A phenylalanine on a β-strand, near a helical stretch bearing acidic side chains, marks the site examined on the target, a DUF4177 domain-containing protein from Pseudomonadaceae. The binder is a nanobody (VHH), numbered sequentially along its chain rather than by an antibody scheme. All structures and outcomes here are model predictions, and none comes from an experiment.

Target sequence: MTRYEYRAHFEPLAYQQETIGRLMFKQSRENFGAPQAAEFALRSEQQVLSAFGEDGWELVSTEPVWKAVGLAGNNQTDQPGNGHSIVDGYLLFFKKQLP

Starting nanobody: QVQLVESGGGLVQAGGSLRLSCAASGRTSRIRVMGWYRQAPGKQRELVAAIGSDGNTNYGDFVKGRFTISRGNAKNTVYLQMNSLSVEDTAVYYCAAGPAFADPEYWGNELFYYYWGQGTQVTVSS

Co-folded model of the target and the binder:
């Protein structure tokens, strides 16, 4: 009877950085409207899936992991903050056939 | 295929120091982050320290400046200098390696690492 070992791996999704502020007060922050999907796909294929596959692991499924962002309230209007969910990354579930 | 080999573990008295080494071999071109995790009996595995190819680091909260991770000249070797050891530091220490992600806060998530060593025992006696 064929038997399998299973393993989970988390791979984060990066977002583009944007510059906010002016002149010498510039700062960098994540733009959650601009996920780096091409970077994620390339990194996943060439660095993660290839490494796992070389060791005999087969990708079985992926699941997004969500996180809340933008939750701070606005004290000028005495209203609660506007939050929303973004994809923080993906759980990648692998299997490997046992001898 | 990447293999991680830990060395430097052993028995040390409380207040003492120990230096762990981890050497990566094989197809190491995909490794951008290396680090140390530890697991005491009956406890969850926890981050000790991680270092990226850019030199950025992430330490577990319990380290409190007592441990220092560094990268060797060969780039595929990392060291953990452990000072002021106490009996609470007794654990198996595992080397781990994975791809670099730009945000070091993710380096504390053990599911980020896809290569693991067999571990080296560190025992601190009072």
């Amino acid at each position: 009877m064929t038997r399998y070992e299973y393993r989970a791996h988390f791979e984060p999704l990066a977002y583009q950085q944007e510059t906010i502020g002016r002149l010498m007060f510039k700062q960098s922050r994540e733009n959650f409207g601009a996920p780096q999907a091409a970077e994620f796909a390339l990194r996943s294929e060439q660095q993660v899936l290839s490494a796992f596959g070389e060791d005999g692991w087969e990708l079985v499924s992926t699941e997004p992991v969500w996180k809340a962002v933008g939750l701070a309230g606005n004290n000028q209007t005495d209203q609660p903050g506007n939050g929303h969910s973004i994809v923080d990354g993906y759980l990648l579930f692998f299997k490997k056939q046992l001898p | 295929q990447v293999q991680l080999v830990e060395s430097g573990g052993g028995l040390v008295q409380a207040g003492g120091s120990l230096r762990l080494s981890c050497a990566a071999s094989g197809r190491t071109s995909r490794i951008r982050v290396m680090g140390w995790y530890r697991q005491a009996p009956g406890k969850q595995r926890e981050l000790v320290a991680a270092i990226g190819s850019d030199g950025n680091t992430n330490y577990g909260d319990f380290v409190k400046g007592r441990f220092t991770i560094s990268r060797g000249n060969a780039k595929n070797t990392v060291y953990l200098q452990m000072n002021s050891l106490s009996v609470e530091d007794t654990a198996v220490y595992y080397c781990a390696a994975g791809p670099a992600f730009a945000d070091p806060e993710y380096w504390g998530n053990e599911l980020f690492y896809y290569y693991w060593g067999q571990g080296t025992q560190v025992t601190v006696s009072s």

Each round alters the parent sequence, meaning the best binder so far, and is compared with it.

Round 1 makes the CDR3 substitution Y113→V in the starting nanobody, which has no reliable placement on the target and so no assignable contacts. Y113→V probably impairs binding. The variant cannot be placed either, leaving the loss unexplained, and the tyrosine stays.

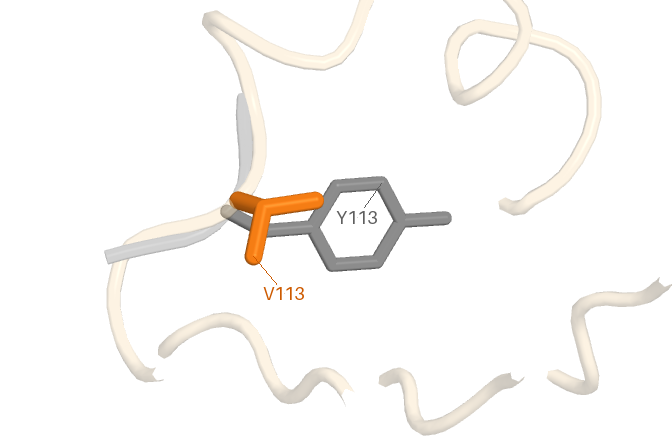
Y113→V, with the old binder laid onto the new pose, the old side chain gray and the new one orange; target residues, blue in close-ups, are too distant to appear. Dashes in these pictures mark polar contacts in a single prediction; only those that persist from model to model count as bonds in the text.

Round 2 tests Y114→N at the neighbouring tyrosine, whose partners are likewise undefined. Scoring it suggests poorer binding to the target. No dependable pose emerges to show why, and the substitution is dropped.

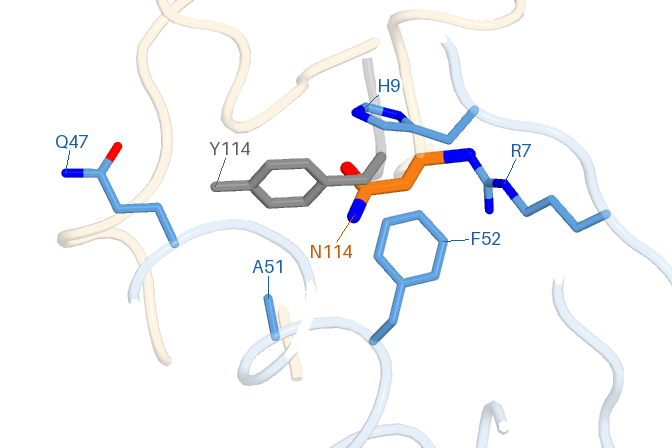
Y114→N with target R7, H9, A51 and F52.

Round 3 makes P99→L, replacing a CDR3 proline that also lacks assignable contacts. In short, binding is likely better. The binder now adopts a defined pose, with L99 grazing target Q47 and A51. Such light contact suggests that relief from proline's backbone constraint may matter more than packing. This variant becomes the parent sequence.

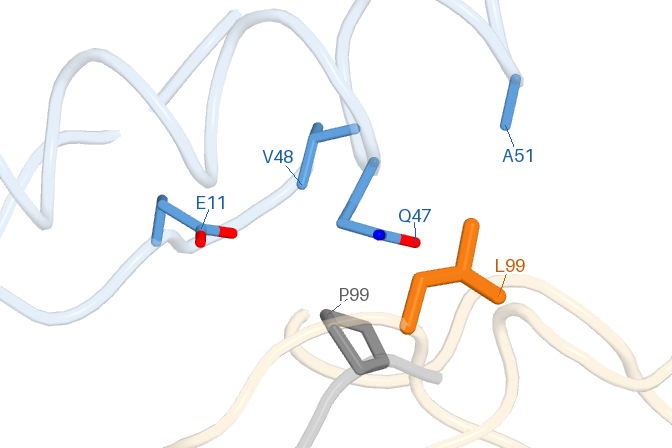
P99→L with target E11, Q47, V48 and A51.

Round 4 combines Y106→F/Y113→R in CDR3. Y106 rests against target F10, P12 and D88 and hydrogen-bonds to D88, while Y113 makes a backbone hydrogen bond to target R7. The pair is expected to weaken binding greatly and is discarded. The pose becomes uncertain, perhaps because phenylalanine lacks the hydroxyl for D88 or because arginine brings like charge near R7.

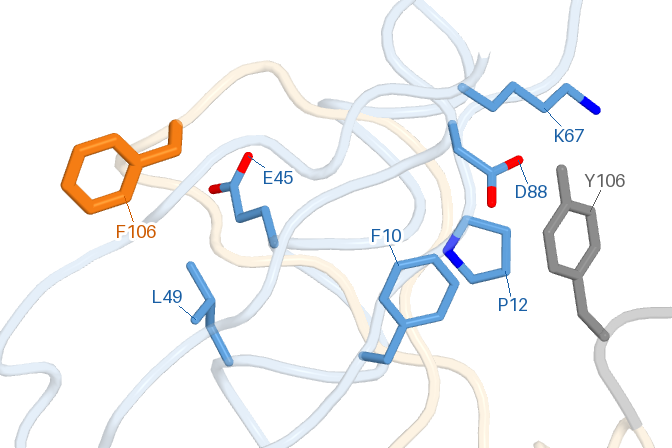
Y106→F with target F10, P12, K67 and D88.

Round 5 tests Y114→D. The tyrosine lies against target R7, A51 and F52, and hydrogen-bonds to D55, to the A51 backbone and, through its own backbone, to R7. Introduced into the binder, aspartate gives a severely compromised predicted affinity and is rejected. No reliable pose remains, plausibly because the ring is gone and a negative charge approaches target D55.

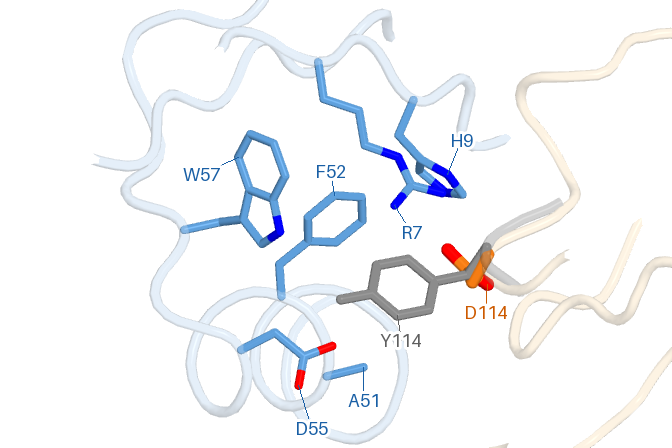
Y114→D with target R7, A51, F52 and D55.

Round 6 pairs R32→K/F101→L. R32 in CDR1 only brushes target Q47, as F101 in CDR3 does target R43. Introducing both increases predicted affinity. K32 keeps its marginal contact, L101 has no consistent partner, and binder N109 now meets target F10. An indirect effect on loop shape is possible, but neither substitution can be credited alone. Both enter the parent sequence.

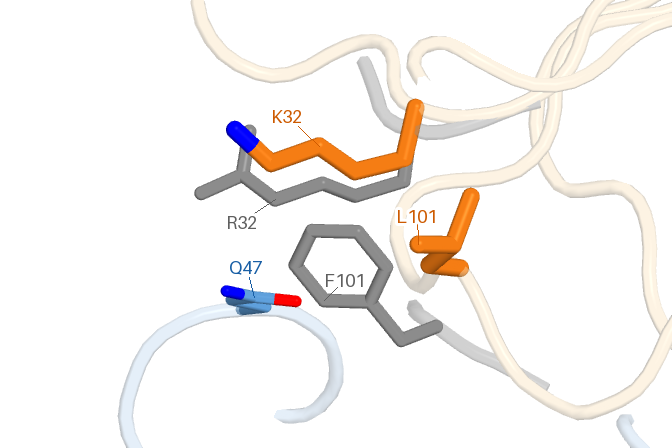
R32→K/F101→L with target Q47.

Round 7 makes Y113→E, at a tyrosine that now only skims target R7. The substitution probably impairs binding severely and is not kept. The model no longer places the binder reliably. So slight a contact cannot explain this, although the ring may support the conformation of CDR3.

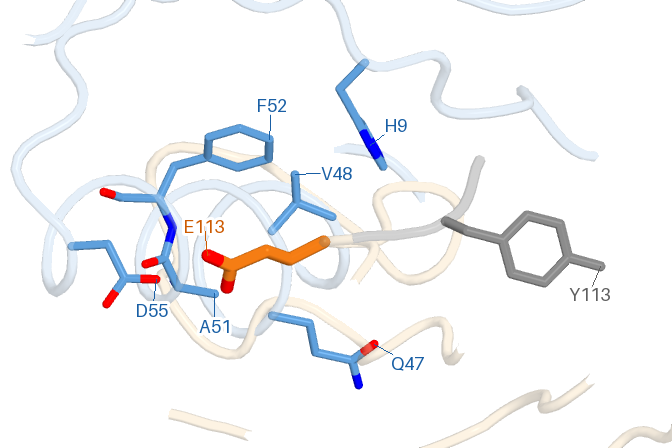
Y113→E with target H9, A51, F52 and D55.

Round 8 tests A100→S, at a CDR3 alanine lying against target R43. Scoring suggests better binding to the target. Serine preserves that contact and adds a hydrogen bond to target E11, so the gain likely comes from offering the carboxylate a hydroxyl with little extra bulk. S100 joins the parent sequence.

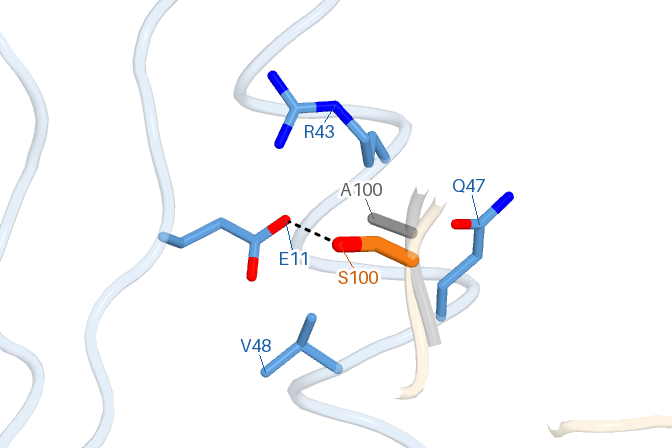
A100→S with target E11, R43, Q47 and V48.

Round 9 makes L111→N in CDR3. The leucine covers target A8 and F10, while its backbone hydrogen-bonds to H9 and to the F10 backbone. The likely result is worse binding. Asparagine retains both bonds but lies against H9 and F10, leaving A8. This strand surface appears to prefer a nonpolar side chain, and leucine stays.

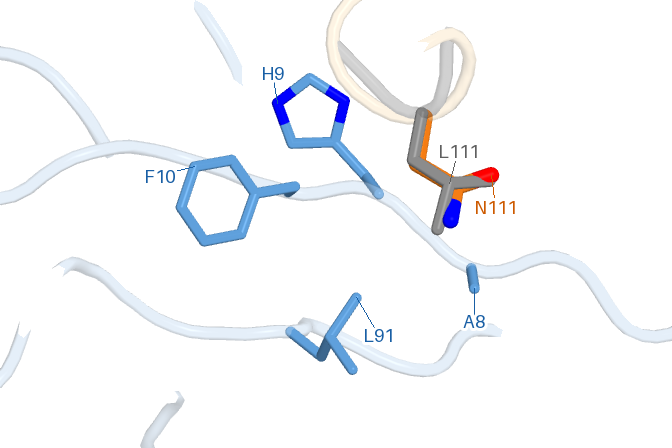
L111→N with target A8, H9, F10 and L91.

Round 10 combines F112→Y/Y114→H in CDR3. F112 contacts target P12, while Y114 sits against target R7 and F52 and hydrogen-bonds to R7 and D55. The pair is expected to weaken binding and is set aside. Y112 still meets P12, H114 keeps F52 and both bonds, and binder Y115 gains packing and a hydrogen bond with D55. The smaller histidine ring no longer packs against R7, a possible cause, though the added hydroxyl at 112 may contribute.

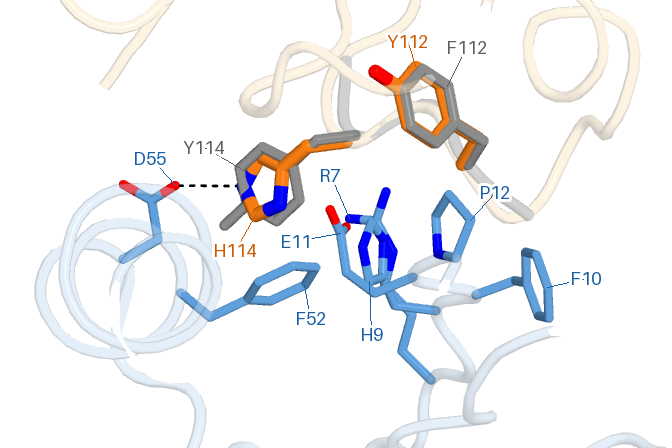
F112→Y/Y114→H with target R7, P12, F52 and D55.

Round 11 tests R27→M, at a CDR1 arginine that forms a salt bridge with target E54. In the binder, methionine gives a roughly conserved predicted affinity. It hardly reaches E54, but binder R30 gains a salt bridge with target D55 and binder L99 meets target F52, which may compensate. The parent sequence keeps R27.

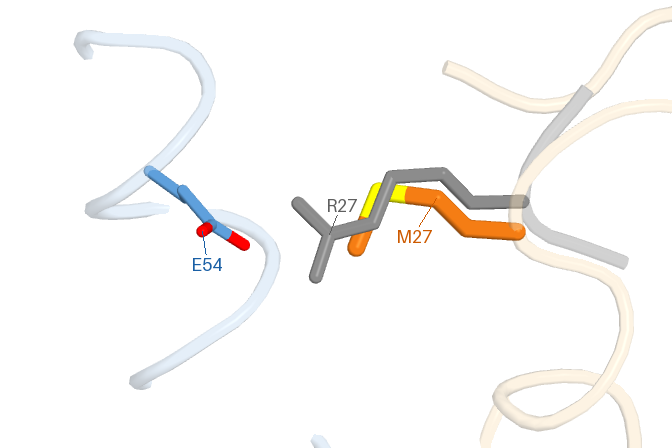
R27→M with target E54.

Round 12 makes R30→W in CDR1, where arginine rests on target A51 and forms a salt bridge with E54. Introducing tryptophan decreases computed affinity. The ring spreads over target S50, A51 and E54, while binder N109 and L111 lose their packing against target F10. Bulk seems a poor replacement for charge pairing here, and R30 is retained.

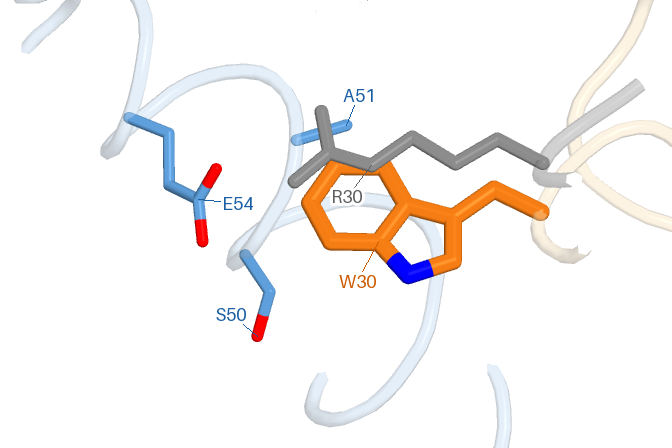
R30→W with target S50, A51 and E54.

Round 13 pairs R30→Y/S100→G, altering the same arginine and the serine that engages target E11 and R43. Together they probably impair binding greatly, and neither is kept. Y30 only grazes target Q46, G100 makes faint contact with E11, R43 and Q47, and binder N109 leaves target F10. Losing both the salt bridge and the hydrogen bond is a plausible cause, with their shares unresolved.

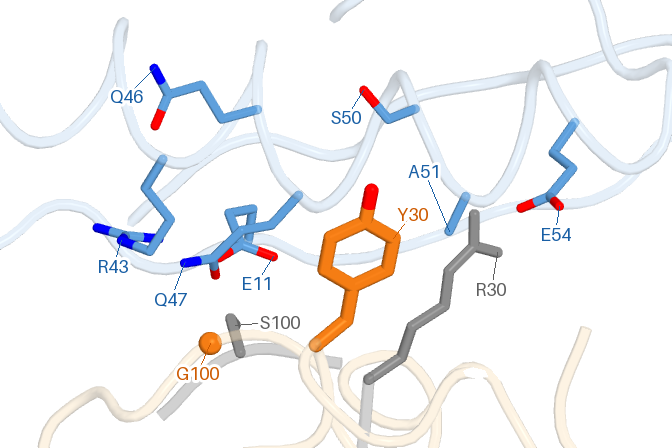
R30→Y/S100→G with target E11, R43, Q46 and E54.

Round 14 tests L99→V, at a leucine now settled against target Q47. Scoring suggests essentially unchanged binding. Valine contacts target V48 and A51 instead, and binder Y114 gains a hydrogen bond to target W57. Either aliphatic residue appears to suit this helical surface, and the parent sequence keeps leucine.

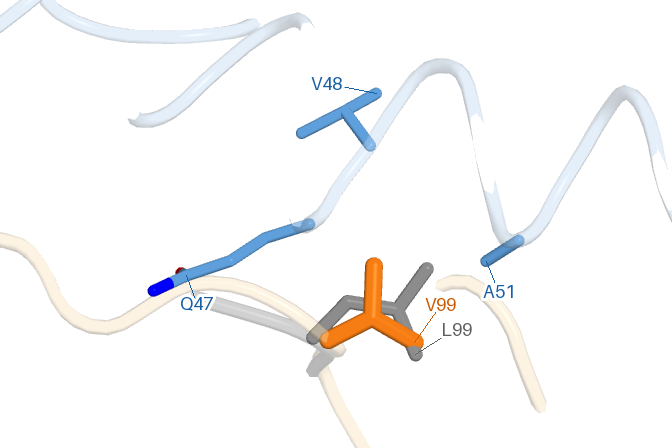
L99→V with target Q47, V48 and A51.

Round 15 combines R30→H/Y114→W, replacing the arginine paired with target E54 and the tyrosine that contacts target R7, F52 and D55. In brief, binding is likely worse, and the pair is dropped. H30 keeps target A51 but lacks the salt bridge. W114 lies against target R7, H9, F52, W57 and F94 without bonding to D55, which binder Q1 and Y115 now engage. The broader packing apparently fails to offset the polar contacts lost at the two positions.

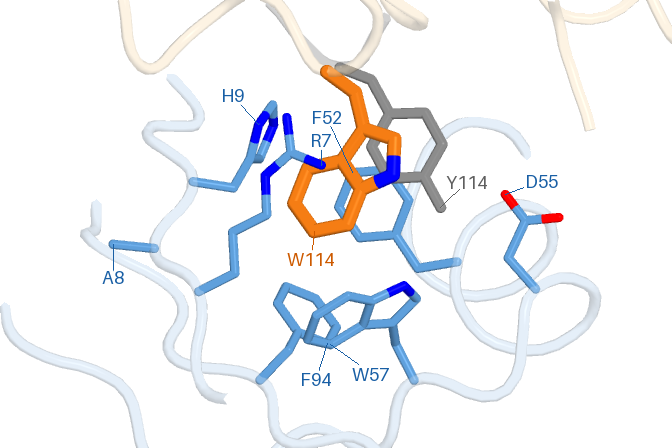
Y114→W with target R7, H9, F52, D55, W57 and F94.

Round 16 makes N109→W, at the CDR3 asparagine adjoining target F10. This is expected to weaken binding sharply, so asparagine stays. The variant has no trustworthy pose, possibly because an indole is too large for this part of the loop.

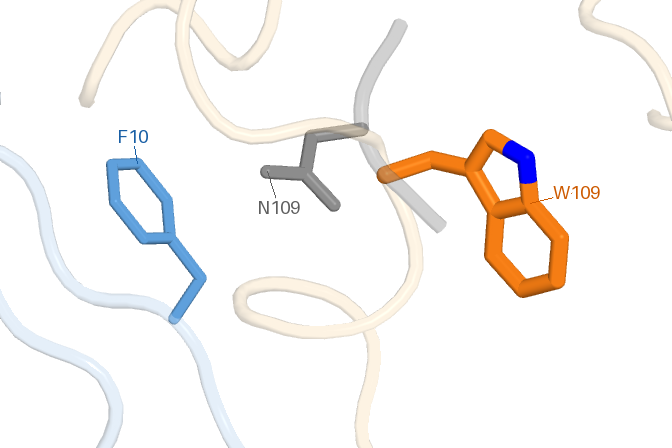
N109→W with target F10.

Round 17 pairs N109→S/Y114→L, changing the asparagine beside target F10 and the tyrosine beside target R7, F52 and D55. Introduced together, they give a greatly compromised modelled affinity and are rejected. S109 has no lasting contact. L114 keeps the backbone bond to R7 and meets target H9 and F52, while binder Q1 bonds to the target E54 backbone. Lost packing against F10 and R7 and the missing D55 bond may all contribute.

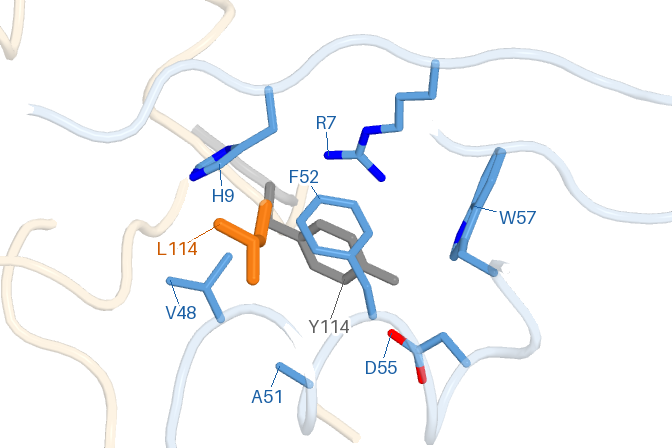
Y114→L with target R7, H9, F52 and D55.

Round 18 tests Y113→Q, at the tyrosine lightly touching target R7. Introducing glutamine decreases predicted affinity steeply, and the parent sequence stands. The pose is again unresolved. Because glutamine is neutral, charge alone cannot explain this position's sensitivity, and a structural role for the ring remains a reasonable inference.

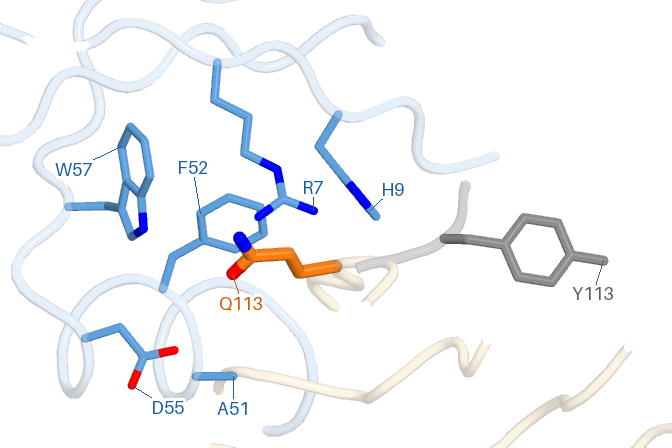
Y113→Q with target R7, H9, F52 and D55.

The best design overall is the round 8 variant, carrying R32→K/P99→L/A100→S/F101→L. It is predicted to bind far better than the start, with moderate confidence in its modelled interface.

Final nanobody: QVQLVESGGGLVQAGGSLRLSCAASGRTSRIKVMGWYRQAPGKQRELVAAIGSDGNTNYGDFVKGRFTISRGNAKNTVYLQMNSLSVEDTAVYYCAAGLSLADPEYWGNELFYYYWGQGTQVTVSS

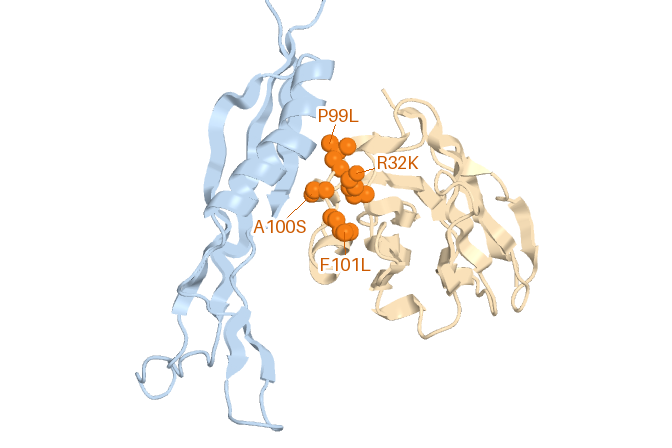
The final complex, with the target pale blue, the binder pale orange and side chains that differ from the start as orange spheres.

The predictions favor a binder whose CDR3 backbone hydrogen-bonds along the target strand at R7, H9 and F10. Around that strand they favor nonpolar L111 over target A8 and F10, compact N109 beside F10, and aromatic Y106 and F112 against target P12, with Y106 also bonding to target D88. Binder position 114 does best with tyrosine, which combines packing against target R7 and F52 with a hydrogen bond to D55. Binder E105 pairs with target K67 but sits near the like charge of D88, and is untested.

On the helical side, the models prefer leucine or valine at binder position 99, a small hydroxyl at 100 for target E11, and arginine at 30 for target E54, whereas binder R27 tolerates methionine. Binder K32 and L101 are supported only as a pair. The predictions argue against proline at 99, aromatic replacements at 30, tryptophan at 109, asparagine at 111, negative charge at 114, and replacing Y113, however little it touches the target.